Q: What are the two sequences?

A: The target is RNA polymerase subunit sigma-70 from Paenibacillus, possibly just one domain of it: MKPNITHEQVLRILSGDQVAFTAFYEENRDMLYYQAYRFLKHREDAEDVVQEAYIRIYLNLHTYNFSCRINTWMKRIVKNLCIDRVRRNKSKPHYSIDEQNSEGSNFILETLSDGEKTPDQQVVDNEESKRVLHLVKTMPDQYKNVFLLRFFSDYSLIEIADNLSMEVNTVKSRIFRGRAYLRRKYRVS

The starting minibinder is: DDDDEDDEEFDKAIKLIFVKQKIHRLEKRYDRLEKNADPDDEEAKKKLKVLKMILKILKARKAQLSS

Co-folded model of the target and the binder:
Amino acid sequence: MKPNITHEQVLRILSGDQVAFTAFYEENRDMLYYQAYRFLKHREDAEDVVQEAYIRIYLNLHTYNFSCRINTWMKRIVKNLCIDRVRRNKSKPHYSIDEQNSEGSNFILETLSDGEKTPDQQVVDNEESKRVLHLVKTMPDQYKNVFLLRFFSDYSLIEIADNLSMEVNTVKSRIFRGRAYLRRKYRVS
Amino acid sequence: DDDDEDDEEFDKAIKLIFVKQKIHRLEKRYDRLEKNADPDDEEAKKKLKVLKMILKILKARKAQLSS
């Protein structure tokens, strides 16, 4: 059981201490991501929610009164953000995702445009990066989900296995196949 | 074993691409908020501060992956 955050740690974070904020961010990011992913079932949406959550957490940390553990308090903020995102996604009927893998990449792209669409040429300037991102989009769906959790979301193998309800050896195999896919396609193109 | 070391270099390169993308997206958000924020908007000032702290974390991660 992890010790709860202390008053001293809260004051340092509120004062803008980068070291204190970094420790707080790194220690809690995976927990918040896992919660968001369980709710949203979409990796990039969960990453966006976690980023927004840290903004909301920082804005409201001065109201944290230690009546519950900081983890409980933060999870409530994430839950509210997930509810808001589901509400917004219901206003886009063209993408009714029903647990199907085939629409996952399209849904991700629409969610990333979250109220403001940005031209693709402004996202990444490096031609190498554009090529790799394109290849990930074309990756077979059975590897893509695991691959994104590992490399975009930085999840451990055990966390991926728990998140997707699969054996760790299956997670390892899918990551291996995703690497092989990228190695083969990258060298050719 | 030795194959794992080749995978480590590959994984590092892929993670670097994703962290660069995260930095780019956050820099855009920072710039948009900074340009549009009223000087008296204390909430916007706090949002900018948080975005700057997160950008520092991501840039440190980028440097680690680039080494």

Q: Where does the binder sit?

A: Its first helix lies along target L133, F151, F152, R179 and R183 and reaches the acidic D48. Its second covers target F21, Y25, I55, Y58 and L59. All structures and binding effects here are model predictions, with nothing measured. Mutations always refer to the binder.

Q: Take Q21→R/K28→I/I57→T. Q21 touches target L133, K28 has no steady partner, and I57 rests on target F21, T22 and Y25. Does binding improve?

A: No, it is predicted to be worse, so the start remains the running best. R21 gains a salt bridge to target E44, and I28 stays unpartnered. T57 hydrogen-bonds to target T22 but loses F21. Putting a small polar residue on an aromatic patch may be the cost.

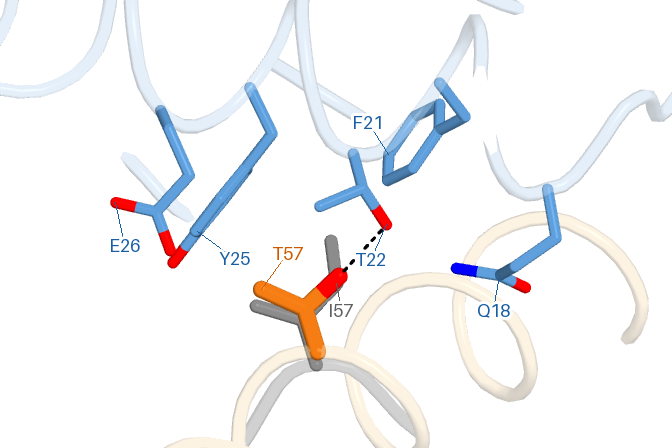
I57→T beside target F21, T22 and Y25, with the old side chain gray, the new one orange and target residues blue. Throughout, dashed lines are the polar contacts of just the one model drawn; the description keeps to bonds found in a majority of the models.

Q: Neither D3, in a loop, nor L58, in the second helix, holds a steady target contact. If we make D3→L/L58→F, do we lose affinity?

A: No, predicted affinity is about the same, and the running best stands. L3 only grazes target R179, and F58 brushes target Y25, E47 and Q51, probably burying too little surface to matter.

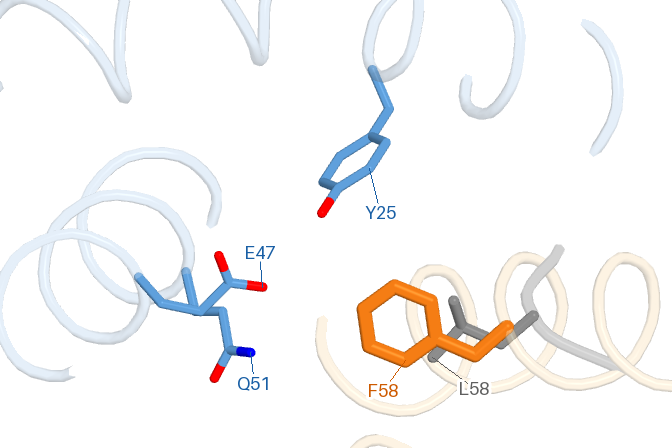
L58→F near target Y25, E47 and Q51.

Q: K15 lies against target F151 and pairs with D154, though close to the positive R150. L51 touches target I55. Does binding survive K15→G/L51→F intact?

A: No, it weakens in the model, and both are dropped. G15 loses the salt bridge and most of the F151 contact, while F51 still meets I55. Glycine also tends to destabilize helices, though either mutation could be responsible.

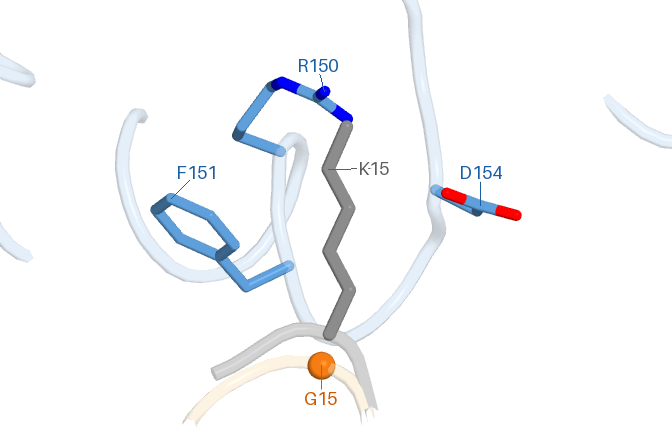
K15→G beside target R150, F151 and D154.

Q: Q21 sits on target L133, H24 on target V123 and K56 on target Q18. Does Q21→R/H24→A/K56→N make the binder bind better?

A: Yes, predicted binding goes up, and this becomes the running best. R21 keeps L133 and bridges to target E44, A24 touches target V124, and N56 adds a hydrogen bond to Q18. The new polar pairs plausibly help, but R21 also appeared in a losing variant, so it cannot take the credit alone.

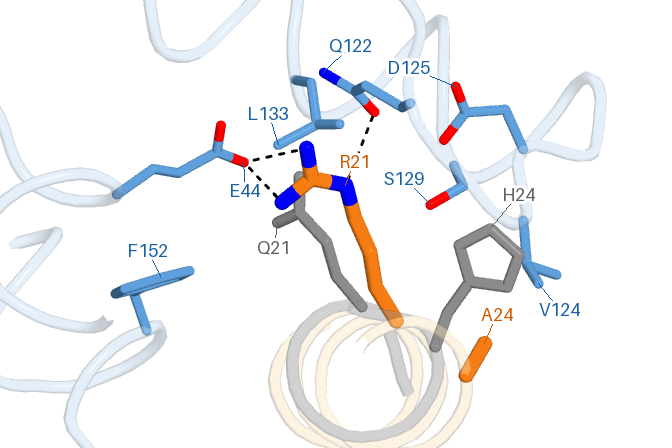
Q21→R and H24→A among target E44, V124 and L133.

Q: K15, R29 and R61 form salt bridges with target D154, E52 and D154, respectively. Does K15→R/R29→M/R61→Q cost affinity?

A: Yes, computed affinity falls, so none is kept. R15 reproduces the lysine's contacts, but M29 swaps its bridge for a contact with target I108, and Q61 only skims target E26. Removing two charge pairs is the likely cost.

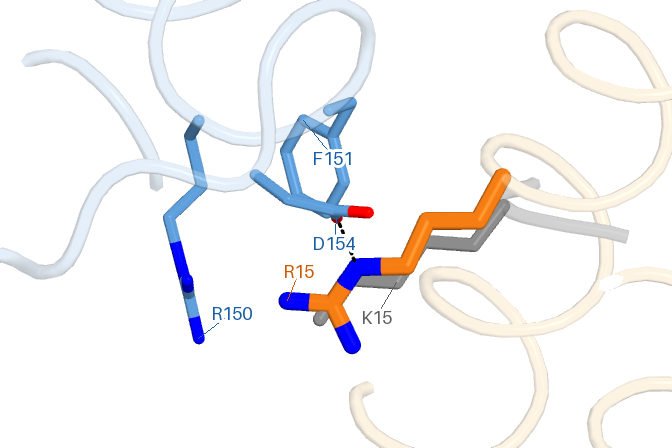
K15→R beside target R150, F151 and D154.

Q: D3 has no steady partner, and L26 leans on target Q51. Does binding hold up under D3→L/L26→T?

A: Yes, and it is predicted to improve, giving a new running best. T26 hydrogen-bonds to Q51, while L3 again just grazes target R179. Binder R29 also pairs with target E110, and binder V50 reaches target Y54. Since L3 was in a neutral variant earlier, threonine is the likelier contributor, its hydroxyl suiting glutamine's amide.

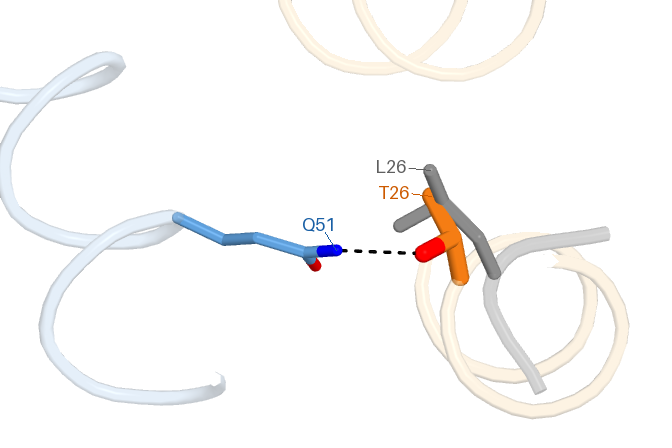
L26→T next to target Q51.

Q: F10 nestles against target R179, L182 and R183. R25 bridges to target E44 and D48 and touches V123. Does F10→S/R25→L strengthen binding?

A: No, predicted binding is far worse, and the running best is unchanged. S10 holds no steady contact, L25 meets only target T111, and binder R21 loses its bridge to E44. A hydrophobic anchor and a charged one go together, so both may contribute.

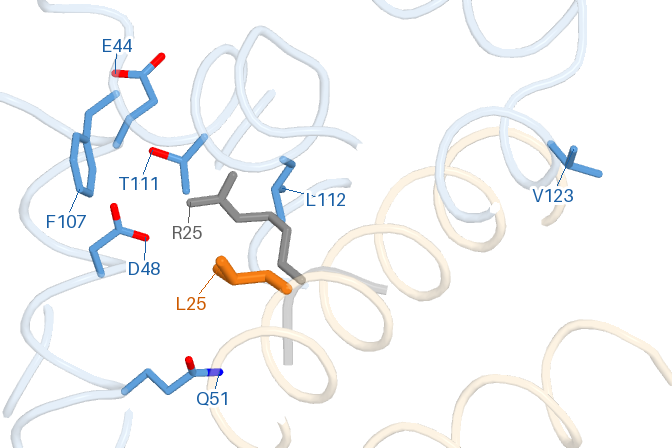
R25→L with target E44, D48, T111 and V123.

Q: Besides R25 at those acids, R29 bonds to target Q51 and E110, while N36 has no steady partner. With R25→Y/R29→K/N36→R, do we lose affinity?

A: Yes, the model has it falling sharply, and the variant is set aside. Y25 on the binder scarcely reaches target D48 and Q51. K29 keeps the Q51 hydrogen bond and pairs with target E52, and R36 stays free. The missing positive charge at 25 seems the main problem.

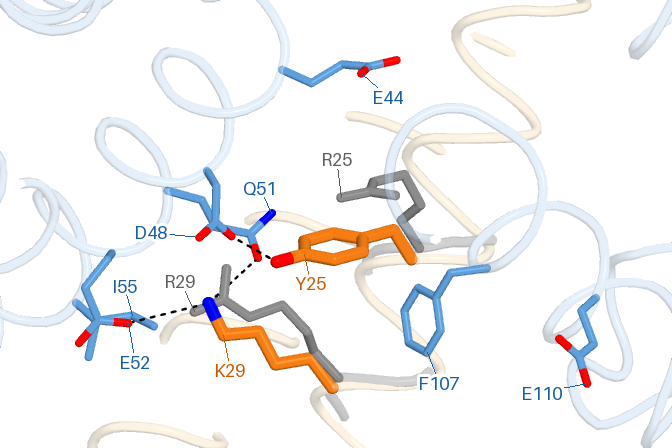
R29→K and R25→Y near target E44, D48, Q51, E52 and E110.

Q: I14 touches target V132 and F151, R25 holds target E44 and D48, and L51 touches target I55. Does binding come through I14→V/R25→Q/L51→F intact?

A: No, it is predicted to weaken greatly, so we discard these. V14 contacts target F147 and F151, and F51 contacts target Q51 and I55, but Q25 finds no steady partner. Glutamine is polar but uncharged, which probably makes it a poor substitute beside the acids.

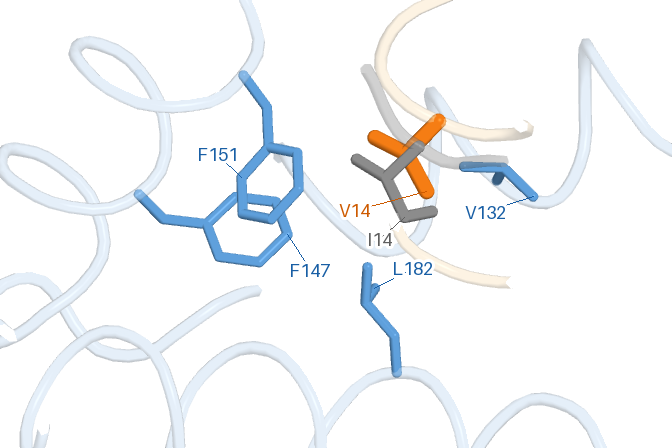
I14→V among target V132, F147 and F151.

Q: R25→Y/K35→H changes that same bridging arginine and a lysine with no steady target contact. Is binding any better?

A: No, it is far worse in the prediction, and neither is kept. The tyrosine hydrogen-bonds to target D48, and H35 stays unpartnered. With position 35 off the interface, this points strongly to R25: one hydrogen bond apparently cannot replace two salt bridges.

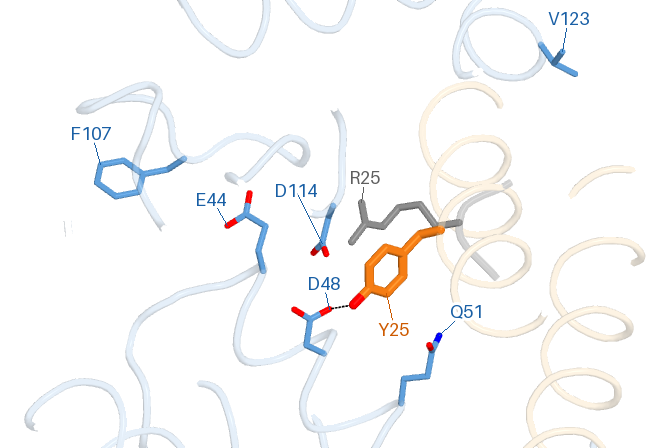
R25→Y beside target E44 and D48.

Q: F18 sits among target L133, F151 and F152, K28 bonds to the backbone of target Q122, and M53 lies against target G16, Q18, F21 and Y58. Do we give up affinity with F18→W/K28→E/M53→Q?

A: Yes, a large loss is predicted, and the running best stands. W18 loses F151, and E28 only brushes target Q121. Q53 adds a hydrogen bond to the G16 backbone but loses Y58. Tryptophan may be too bulky and glutamine too polar for these hydrophobic spots, though their effects can't be separated.

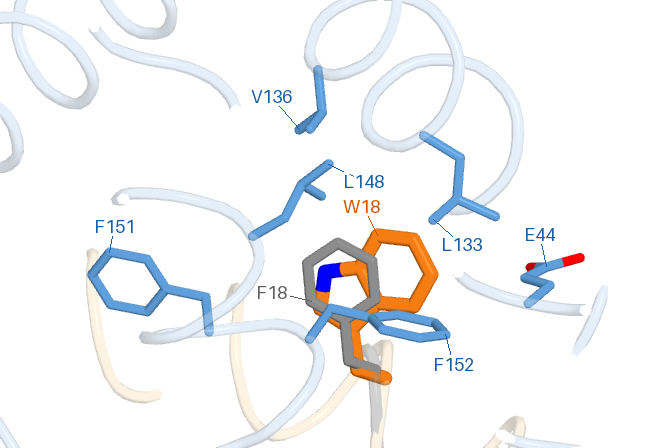
F18→W among target L133, F151 and F152.

Q: I17 rests on target S129 and V132, R25 pairs with target E44 and D48, and L51 meets target I55. Does binding survive I17→Y/R25→W/L51→Y?

A: No, it is predicted to weaken severely, and all three are dropped. The model cannot place this binder reliably, so there are no contacts to interpret. Three large rings may crowd the interface, on top of the lost charge.

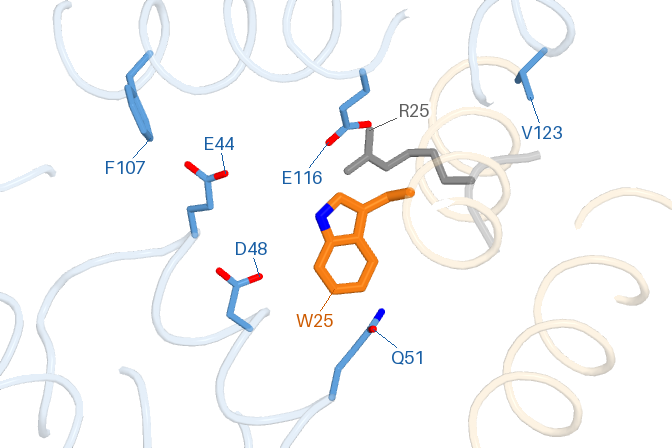
R25→W with target E44, D48 and V123.

Q: F10 covers target R179, L182 and R183, and R25 has its two salt bridges. Does F10→L/R25→A improve binding?

A: No, computed binding is far worse, so the running best stays. L10 keeps both arginines but loses L182. A25 touches target F107, and binder R21 leaves target E44 for T111 and S113. Losing R25 could explain this by itself, leaving leucine's effect uncertain.

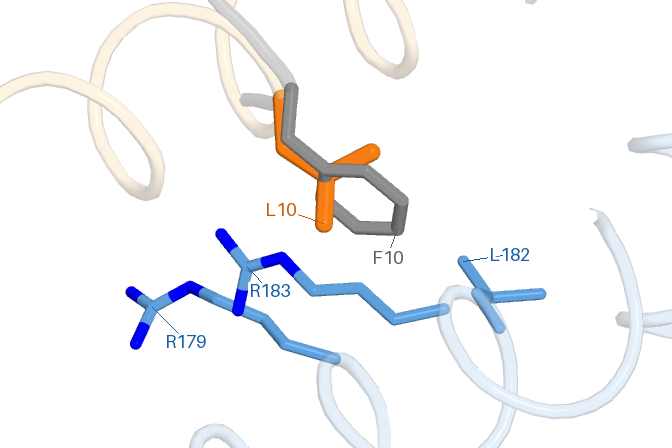
F10→L beside target R179, L182 and R183.

Q: K28 bonds to the backbone of target Q122, N36 is unpartnered, and K47 lies on target I55 and L59. Does K28→R/N36→G/K47→R reduce affinity?

A: No, predicted affinity is roughly kept, and the running best is unchanged. R28 moves to target T118, and G36 contacts nothing steadily. R47 retains its hydrophobic contacts and bridges to target E52, but approaches target R56, so attraction and repulsion may cancel.

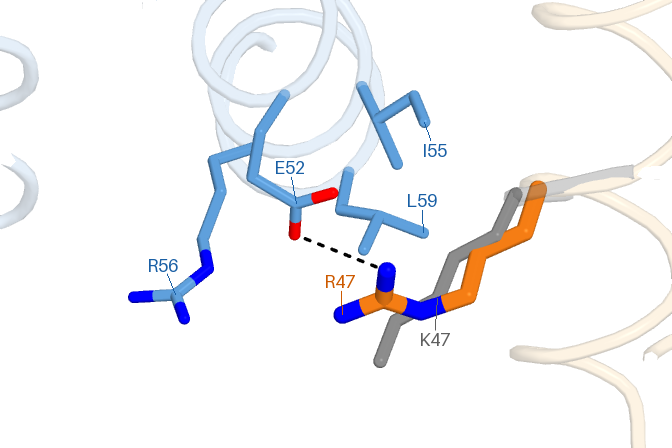
K47→R among target E52, I55, R56 and L59.

Q: K28 has that Q122 contact, and K46 lies across target Y58 and L59. Does binding stay intact with K28→R/K46→I?

A: Yes, it is about level in the model, and neither is carried forward. R28 now touches target K117, its changing partners suggesting a loosely held position. I46 covers the same two residues, apparently doing the job of lysine's hydrocarbon stem.

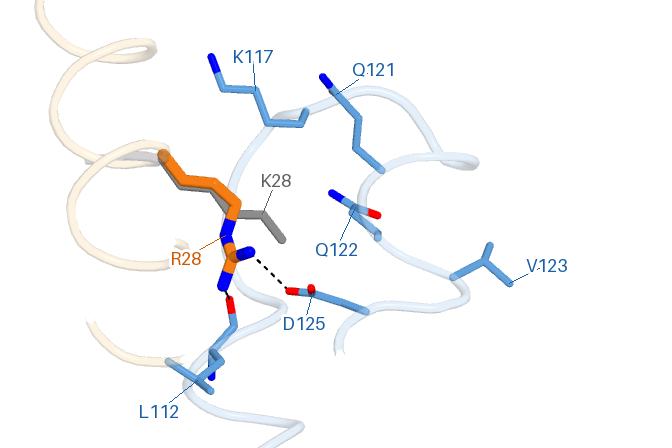
K28→R near target K117 and Q122.

Q: K22 touches target E47 and F152, bonds to the F152 backbone, and sits near the target's positive R29. D38 is an unpartnered loop residue, and K46 lies on target Y58 and L59. Does K22→F/D38→A/K46→I give better binding?

A: Yes, predicted binding rises, making this the running best. F22 only skims target Y25, E47 and Q51, A38 stays free, and I46 keeps both contacts. The binder shifts, with its D11 gaining a bridge to target R150 and its F18 reaching target R43. Relief of repulsion at 22 may help, but the contacts don't clearly explain the gain.

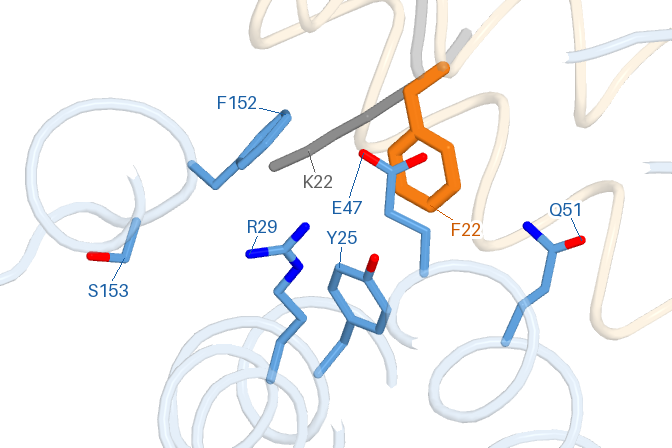
K22→F among target Y25, R29, E47, Q51 and F152.

Q: K49 hydrogen-bonds to target Y58, and L58 has no steady partner. If we make K49→F/L58→F, does affinity drop?

A: No, it is predicted to stay about the same, and the running best stands. F49 lies against target G16 and Y58, and F58 against target Y25. The added hydrophobic contact may only offset the lost hydrogen bond.

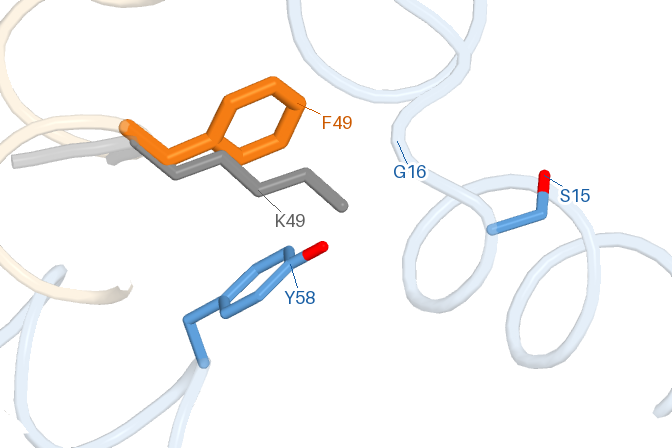
K49→F beside target S15, G16 and Y58.

Q: Which design is best overall?

A: The one carrying D3→L/Q21→R/K22→F/H24→A/L26→T/D38→A/K46→I/K56→N. It is predicted to bind far better than the start, with a confidently modelled interface: DDLDEDDEEFDKAIKLIFVKRFIARTEKRYDRLEKNAAPDDEEAKIKLKVLKMILNILKARKAQLSS

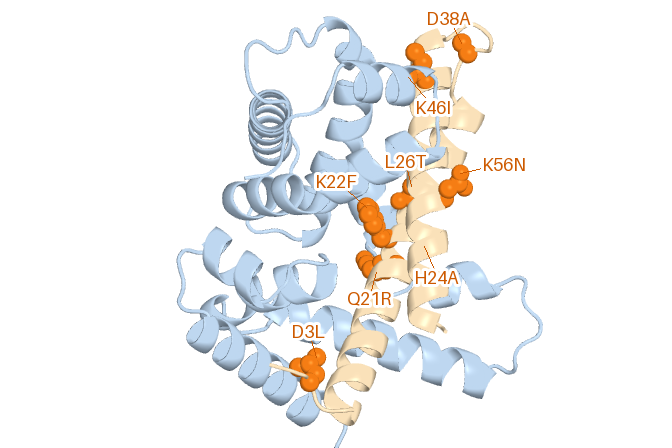
The whole final complex, with the target pale blue, the binder pale orange and side chains that differ from the start as orange spheres.

Q: What does this target want from a binder?

A: The predictions favor two hydrophobic faces with charged and polar contacts between them. On the first helix, F10, I14, I17 and F18 cover the target surface around V132, L133, F151, F152 and L182, while D7 and D11 pair with target arginines. On the second, V50, L51, M53, I54 and I57 cover target F21, Y25, I55 and Y58.

Arginine at binder position 25, facing the acidic patch around target D48, is the clearest preference, as every variant replacing it is predicted to be far worse. The best design also has R21 paired with target E44, R29 with D48 and R61 with D154, plus small hydrogen-bonding residues, T26 and N56, at target Q51 and Q18.

The predictions argue against removing those positive charges, putting polar residues at 10, 53 or 57, or adding larger rings at 17, 18 or 51, although these mutations were only tried in combination. Extra phenylalanines at 49 and 58 bring no clear predicted gain.